# Editing a minibinder against a Paracoccus BLUF domain protein

The site on this target, a BLUF domain-containing protein from Paracoccus, mixes nonpolar helix surfaces with charged side chains and exposed loop backbone. A binder must cover the nonpolar parts while replacing the hydrogen bonds that polar groups lose when water is displaced. All structures and binding effects described here are computed, not measured.

Target sequence: MITNLLYRSETTLQPKDPKLKAILAQARHRNGNMDITGYLHWEDGIFHQWIEGPEAELQIVERHIYGSKSHHGLTVLGRNVVPMRQFPGWDMALGLSEENMLFNFIATHEAGTADHQEYAKAVLAFMHAQSGTQVR

Starting binder, 87 residues: SEEVIAEARSLLAQVRRARESGKPTMEDADRLVRLFAIQVSYIKRKTTRKFYYFKVQNAKKRVKDPQELVEIVEKALEEVIEVLENQ

Backbone model:
């Protein structure tokens, strides 16, 4: 079984900030050692992150995320236990153009996103489109 | 949902404080625009969601006065909250 978490948060870190680069490097190393995969999206000062893996390891990563001073205003959009992971590795992207922007994608998305569950499904669909993976 | 509406009303309070100050920075206004995009994402009807998203994104490109941009966001958000409450 795989546990997944999707959250949204605000950050003042910009794409070229050395602090952001260092944080992402640390996350990539930590997640790789713990069988944690997912996708991080930065867009205009907003993080969306999908993380997934074994429950015990996910809880460790969650504590780091909740305690991090690199962001604030964290909103949990979903947390579920499922038979299969969505992403084979951990990766990240920057929303700097219209085709890479989550909020443009959601605004033009056919399915309604009236609650956190529907919003999370739209975010996951966007992350698969950006990473070239298939929704599982 | 109650969570979604509570988020939108919290943002409206922030937008109103910025407008009432008479002195928002462009950084302040830009932050409110991006938080507004989050609230628009909860609109069920696609045509309505597109309308509010692009209305405010286009205003951000056109408007140079942060006070004016905050006023546009305030009015749009009041309308969005009514949509969210009635869907």
């Amino acid at each position: 079984m795989i546990t997944n978490l999707l959250y949204r948060s605000e950050t003042t870190l910009q794409p070229k900030d050395p602090k952001l680069k260092a944080i992402l490097a640390q996350a990539r190393h930590r997640n790789g050692n713990m069988d944690i995969t997912g996708y991080l999206h930065w867009e205009d000062g907003i993080f969306h992150q999908w993380i997934e893996g074994p429950e015990a390891e996910l809880q460790i990563v969650e504590r780091h995320i909740y305690g991090s001073k690199s962001h604030h205003g964290l909103t949990v959009l979903g947390r579920n236990v499922v038979p299969m992971r969505q992403f084979p590795g951990w990766d990240m992207a920057l929303g700097l153009s219209e085709e890479n922007m989550l909020f443009n994608f959601i605004a033009t998305h056919e399915a309604g996103t009236a609650d956190h569950q529907e919003y999370a499904k739209a975010v996951l669909a966007f992350m698969h489109a950006q990473s070239g993976t298939q929704v599982r | 949902s109650e969570e979604v509406i509570a988020e939108a009303r919290s943002l409206l309070a922030q937008v109103r404080r910025a407008r009432e100050s008479g002195k928002p920075t462009m950084e302040d206004a830009d932050r409110l625009v991006r938080l507004f995009a989050i609230q628009v994402s909860y609109i069920k009807r696609k045509t309505t969601r597109k309308f509010y998203y692009f209305k405010v994104q286009n205003a951000k490109k056109r408007v140079k006065d942060p006070q004016e941009l905050v006023e546009i966001v305030e009015k749009a958000l009041e309308e969005v909250i009514e949509v969210l409450e009635n869907q």

Each mutant carries several edits to the binder and is compared with the parent, the best design so far.

Mutant 1. Ile43Trp, Lys50Leu, Tyr53Leu and Lys61His together rank far lower than the starting design. On the binder's third helix, Tyr53 lies against target Phe103, Asn104 and Ala107, whereas leucine keeps only Asn104. Leu50 shifts from target Thr108 to Ala107, Trp43 only grazes a target loop, and His61 has no stable partner. Losing the ring's broad nonpolar cover is a plausible cause, though it is not isolated.

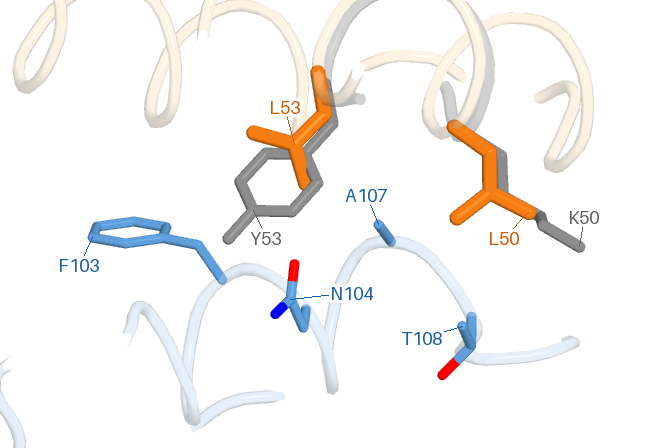
Tyr53Leu and Lys50Leu near target Phe103, Asn104, Ala107 and Thr108, with old side chains gray, new ones orange and target residues blue. The close-ups each come from a single predicted structure, whose polar contacts are dashed; the text counts only contacts that most of the models share.

Mutant 2. Glu3Asp, Arg49Trp and Lys60Tyr are predicted to destabilize the complex greatly, leaving no reliable pose. In the parent, Glu3 rests on target His116, Lys60 brushes Asp44, and Arg49 hydrogen-bonds to the backbone of target Ile106 and His109. Arginine's flexible, donor-rich side chain suits exposed carbonyls in a way that a rigid indole probably cannot copy.

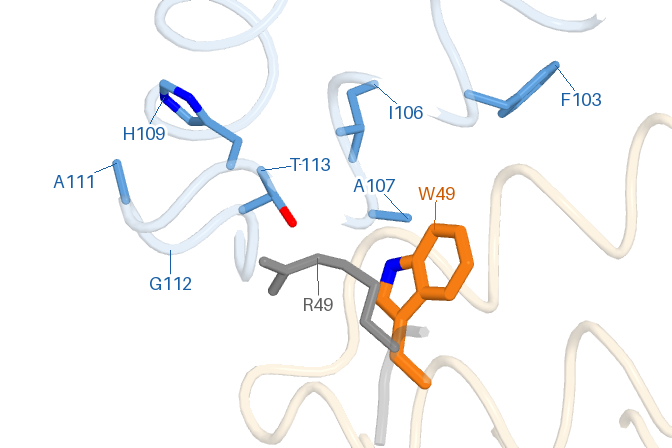
Arg49Trp beside target Ile106, Ala107 and His109.

Mutant 3. With Glu3Gln, Arg34Glu and Ile38Leu, predicted binding is much weaker and the binder's placement is uncertain. Arg34, on the second helix, had hydrogen-bonded to the backbone of target Asp44, and glutamate would put like charges together there. Leucine may also fit less well than Ile38 against target Arg8 and Phe103, while Gln3 changes the group beside His116.

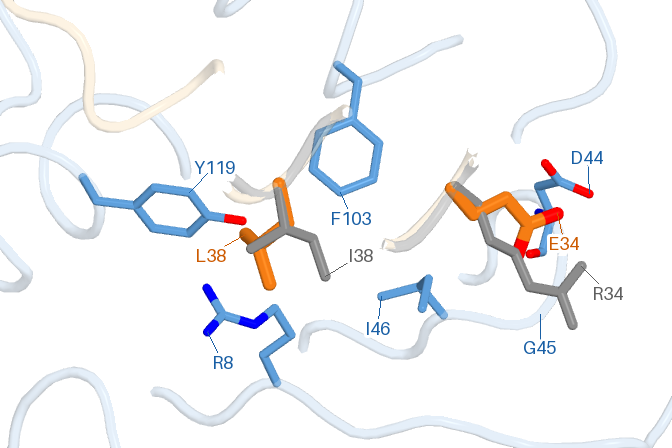
Ile38Leu and Arg34Glu overlaid on the parent's pose, near target Arg8, Asp44 and Phe103.

Mutant 4. Ser41Val, Tyr42Val, Arg49Phe and Lys50Tyr are expected to reduce affinity sharply. No dependable complex emerges. The parent's Tyr42 hydrogen-bonds to target Arg8 and lies against Asp115, His116 and Tyr119, a span too wide for valine. Phe49 has no side-chain donor for the target backbone, and the other edits add bulk near target Tyr119 and Thr108.

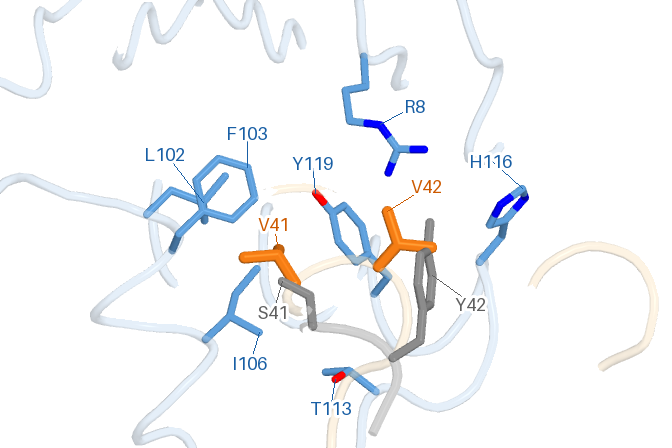
Tyr42Val and Ser41Val on the parent's pose, with target Arg8, Thr113, His116 and Tyr119.

Mutant 5. Glu7Gln, Arg31Asp, Tyr53Phe and Lys61Ile rank far lower, with no trustworthy docking. Binder Glu7 had formed a salt bridge with target Arg8, and binder Arg31 with target Glu10. Glutamine removes the charge from the first pair, and aspartate would make the second repulsive. Phe53 keeps its ring, but the cost of dropping the hydroxyl cannot be read separately.

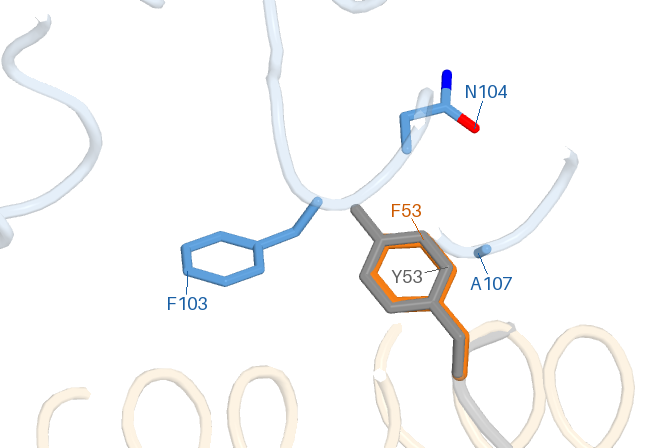
Tyr53Phe superposed on the parent's pose, beside target Phe103, Asn104 and Ala107.

Mutant 6. The set Tyr42Asp, Lys46Ser and Arg49Lys is predicted to be very harmful, and the pose is unresolved. Asp42 would replace a ring with a negative charge near target Asp115. Serine cannot reproduce the salt bridge from Lys46 to target Glu110. Lys49 stays positive but lacks arginine's planar array of donors, which may matter for engaging the backbone.

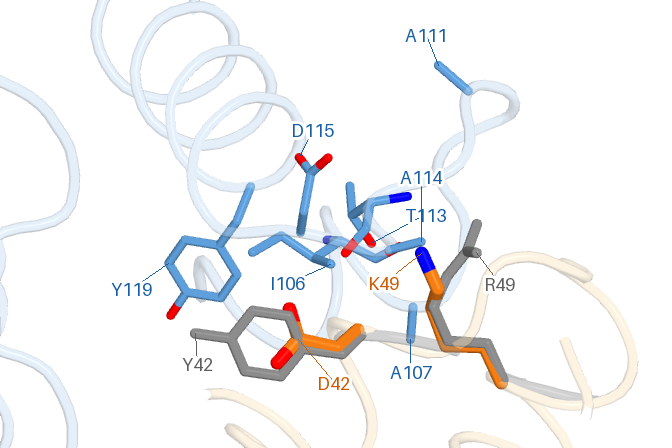
Tyr42Asp and Arg49Lys placed on the parent's pose, near target Ile106, Ala107, Asp115 and Tyr119.

Mutant 7. For Glu7Val, Tyr42Phe and Arg49Met, predicted binding is much weaker, without a credible arrangement of the chains. Each edit removes a polar group: the carboxylate and the hydroxyl that engaged target Arg8, and the guanidinium that met the target backbone. Similar shape at binder positions 42 and 49 does not rescue this combination, perhaps because hydrogen bonds set the binder's orientation.

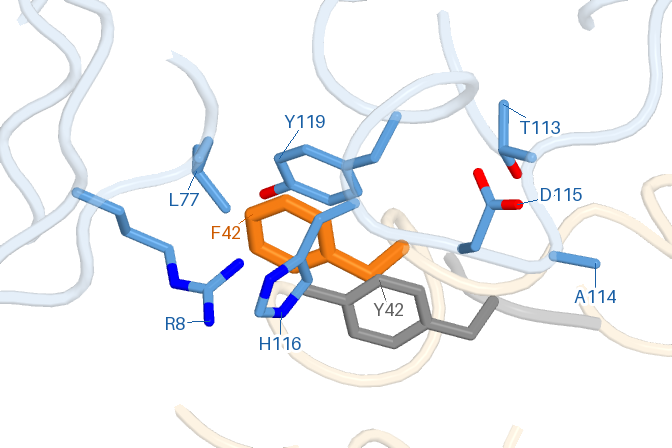
Tyr42Phe overlaid on the parent's pose, among target Arg8, Asp115, His116 and Tyr119.

Mutant 8. Leu35Gln, Phe36Tyr and Val73Leu are predicted to be harmless but bring no gain, so the parent stays. Gln35 touches target Glu10 more lightly than leucine does, while binder Ile38 picks up target Ile46. Positions 36 and 73 have no lasting target contact in either form. The leucine's contact with Glu10 appears dispensable here.

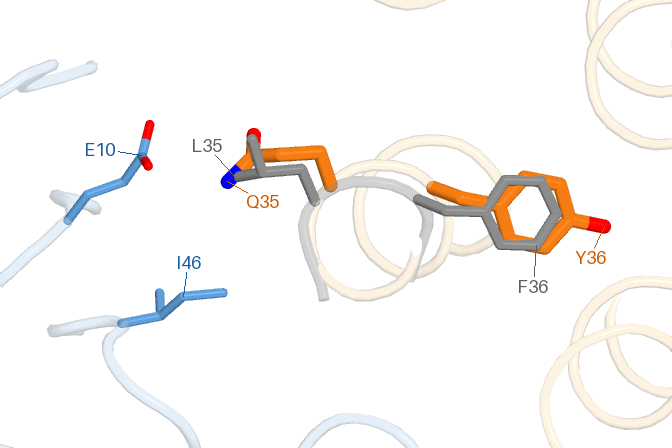
Leu35Gln and Phe36Tyr, shown with target Glu10 and Ile46.

Mutant 9. Arg9Lys, Ser41Ala, Lys50Met and Gln57Arg rank higher, and all four pass into the new parent. Ala41 still rests on target Tyr119 and keeps the hydrogen bond to Thr113, which uses the binder's backbone and needs no hydroxyl. Met50 covers target Thr108 without lysine's charge, Arg57 begins to brush Asn100 and Asn104, and Lys9 stays off the interface. Less polar packing and longer reach may help, but no edit can claim the gain alone.

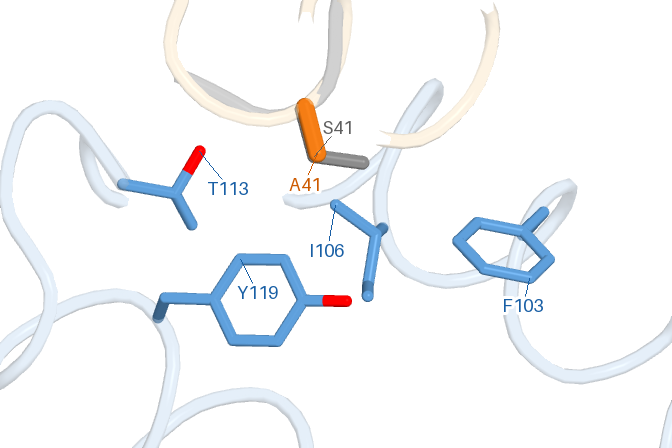
Ser41Ala with target Phe103, Ile106, Thr113 and Tyr119.

Mutant 10. Arg34Lys, Ile43Met, Lys46Glu and Arg57His are predicted to destabilize the complex substantially. Glu46 loses the salt bridge to target Glu110 and brings a like charge near it, a likely penalty. Lys34 trades the backbone hydrogen bond to target Asp44 for a salt bridge, His57 no longer reaches Asn104, and Met43 remains marginal. Elsewhere, target Asp115 loses binder Tyr42 and gains Val4, while binder Ala41 gains target Ile106.

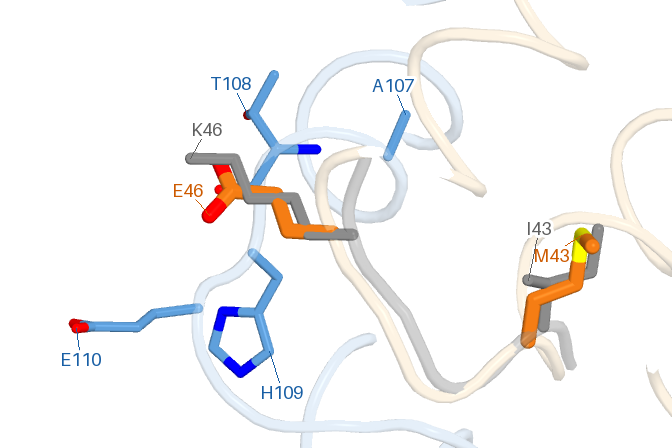
Lys46Glu and Ile43Met, with target Thr108, His109 and Glu110.

Mutant 11. Thr47Glu, Lys61Arg and Val83Ile rank about level with the parent and are not kept. None of these positions holds a steady contact with the target before or after, which fits the unchanged result.

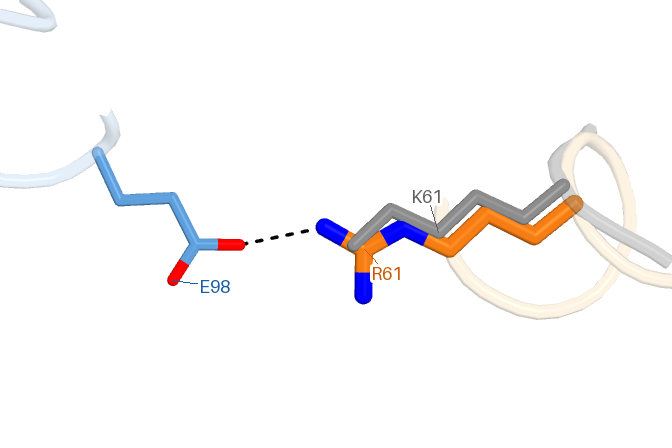
Lys61Arg, shown with target Glu98.

Mutant 12. Arg34Tyr, Ile38Asp, Ala41Leu and Gln87Tyr are expected to reduce affinity greatly, and no well-defined pose remains. Asp38 would press a charge against target Phe103, where isoleucine supplies nonpolar surface. Leu41 may crowd target Tyr119, and Tyr34 gives up the positive group beside Asp44. The terminal Gln87 had only skimmed target Ala114.

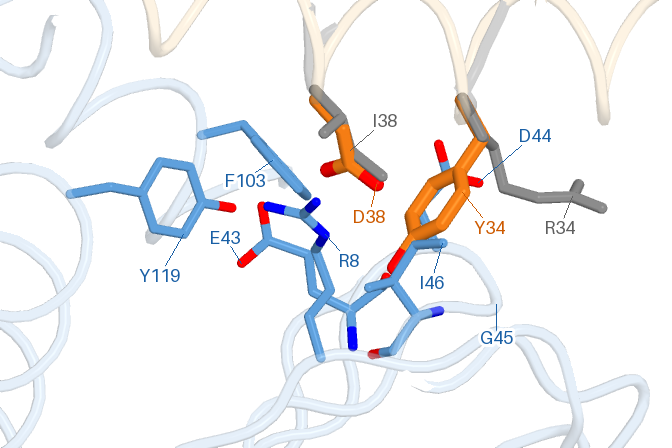
Ile38Asp and Arg34Tyr set on the parent's pose, near target Arg8, Asp44 and Phe103.

Mutant 13. With Glu2Lys, Ala13Glu, Asp30Lys and Met50Ala, predicted binding is essentially unchanged, and the parent stands. The first three edits lie off the interface. Ala50 leaves target Thr108 and just reaches Ala107, while binder Phe54 settles against Thr108. This neighbor may compensate, suggesting that methionine is not essential.

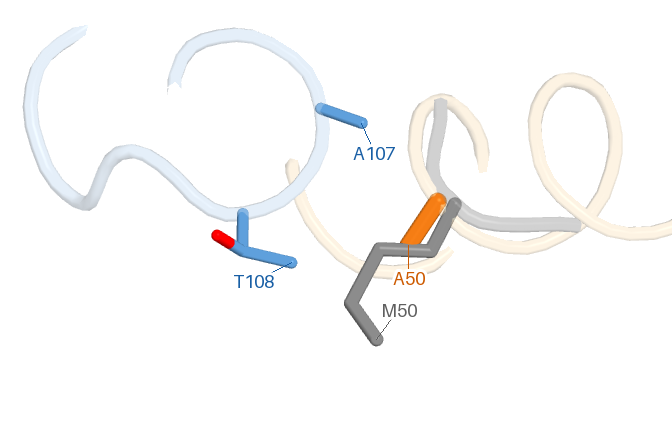
Met50Ala beside target Ala107 and Thr108.

Mutant 14. Lys46Gly, Met50Phe and Arg57Ile rank far lower. Glycine gives up lysine's packing on target Thr108 and its salt bridge to Glu110, and can also loosen a helix. Phe50 still meets Thr108, but Ile57 loses the light contacts with target Asn100 and Asn104. As in mutant 10, the positive charges at binder positions 46 and 57 vanish together, so their roles cannot be separated.

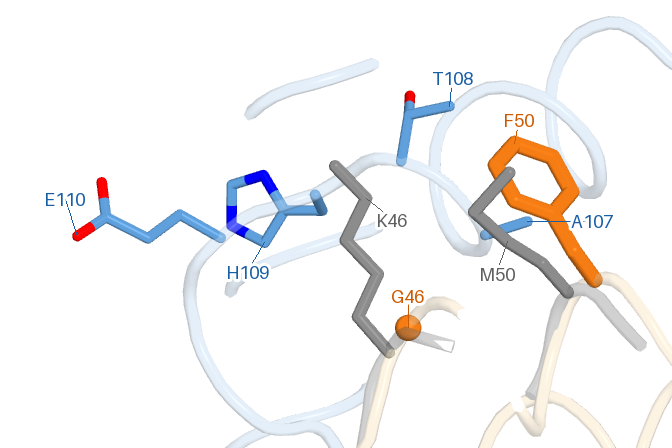
Lys46Gly and Met50Phe near target Ala107, Thr108 and Glu110.

Mutant 15. Arg31Lys, Ala37Met, Phe54Thr and Arg57Lys are predicted to be strongly harmful. Lys31 fails to keep the salt bridge to target Glu10, and Thr54 and Lys57 lose their light contacts with the target's helix. Met37 touches target Phe103 no more firmly than alanine, although binder Tyr53 gains target Asn100. Keeping the charge may not be enough where arginine's reach is useful.

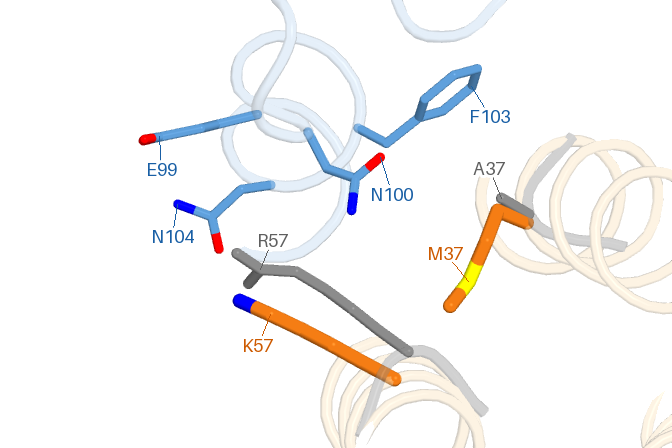
Arg57Lys and Ala37Met, with target Asn100, Phe103 and Asn104.

Mutant 16. Glu3Asp, Val4Ile, Arg49Thr and Tyr53Phe make predicted binding much weaker and leave the docking in doubt. Threonine is probably too short to reach the backbone of target Ile106, Ala107 and His109, which Arg49 engages in this parent. Phe53 lacks the hydroxyl for the hydrogen bond that Tyr53 now makes to target Asn104. The other edits alter the first helix beside target His116.

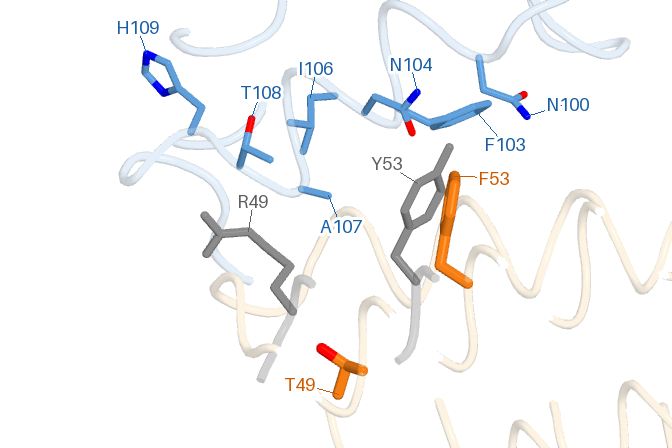
Tyr53Phe and Arg49Thr near target Asn104, Ile106, Ala107 and His109.

Mutant 17. Tyr42Val, Lys46Gly, Met50Tyr and Tyr53Arg rank far lower and yield no convincing pose. The parent's Tyr42 hydrogen-bonds to target Arg8 and His116, and Tyr53 covers Phe103 and Ala107. Removing both rings, along with the lysine that pairs with target Glu110, probably takes away too much support for a new tyrosine near Thr108 to replace.

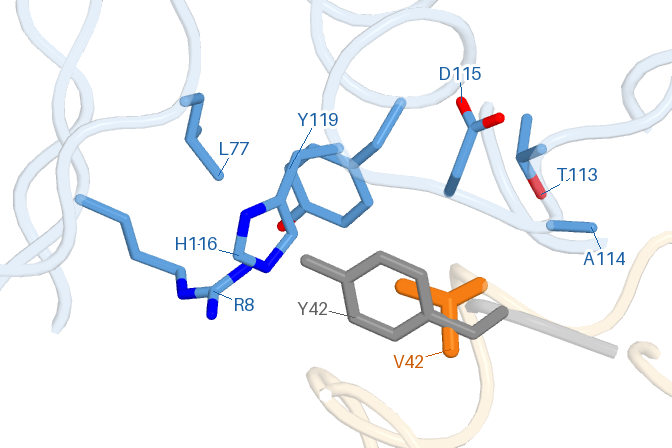
Tyr42Val laid over the parent's pose, with target Arg8, Asp115, His116 and Tyr119.

Mutant 18. Glu7Met, Arg45Asp and Thr47Glu are expected to enhance affinity, and all three are kept. Met7 gives up the salt bridge to target Arg8 and only grazes it, while Asp45 and Glu47 make no persistent target contact. These contacts do not explain the gain. The bridge is evidently dispensable here, which suggests that the losses in mutants 5 and 7 owe more to their other edits.

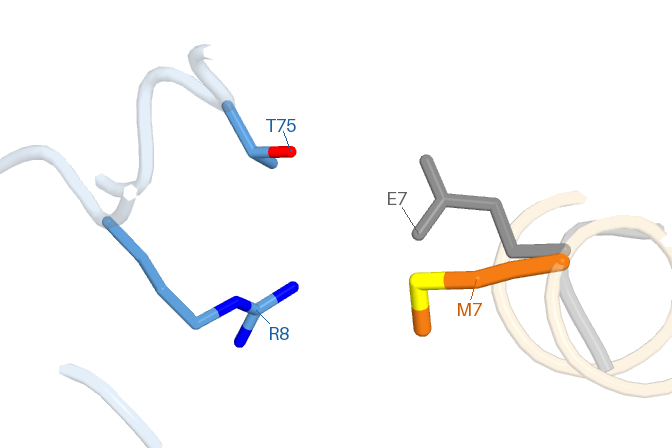
Glu7Met beside target Arg8 and Thr75.

Mutant 18 is the best design overall and ranks far higher than the start, with a confidently modelled interface. It carries Glu7Met, Arg9Lys, Ser41Ala, Arg45Asp, Thr47Glu, Lys50Met and Gln57Arg. In this model, binder Arg57 and Lys61 both form salt bridges with target Glu98, and Arg57 also lies against target Met101 and hydrogen-bonds to Asn104.

Final sequence: SEEVIAMAKSLLAQVRRARESGKPTMEDADRLVRLFAIQVAYIKDKETRMFYYFKVRNAKKRVKDPQELVEIVEKALEEVIEVLENQ

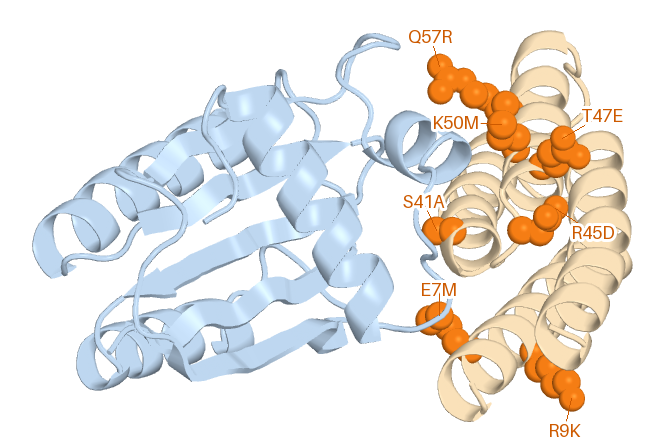
The final complex, with the target pale blue, the binder pale orange and side chains that differ from the start as orange spheres.

## What this target wants from a binder

The predictions favor a nonpolar center held by well-placed polar groups, though every preference is inferred from combined edits. On the binder's second helix, they favor Ile38 against target Arg8 and Phe103, a small residue at 41 beside target Tyr119, and Tyr42 hydrogen-bonding to target Arg8 and His116. On the third, they favor Arg49 for the target backbone at Ile106 and His109, and Tyr53 across target Phe103, Asn104 and Ala107.

Around this center, the target's acids are best met by long, positive binder side chains: Arg31 for Glu10, Arg34 for Asp44, Lys46 for Glu110 and Arg57 for Glu98. Binder Glu3, beside target His116, is also retained in every favored design. There is more freedom at binder position 35, at 50 (methionine or alanine), at 7 (which need not be acidic) and at the noncontacting positions tested in neutral or improved mutants.

The predictions argue against placing acids opposite the target's acids, charging or enlarging the closely packed positions 38 and 41, and replacing either interface tyrosine or Arg49. Even swaps that look conservative, such as arginine to lysine or tyrosine to phenylalanine at these contacts, appear only in mutants that rank far lower.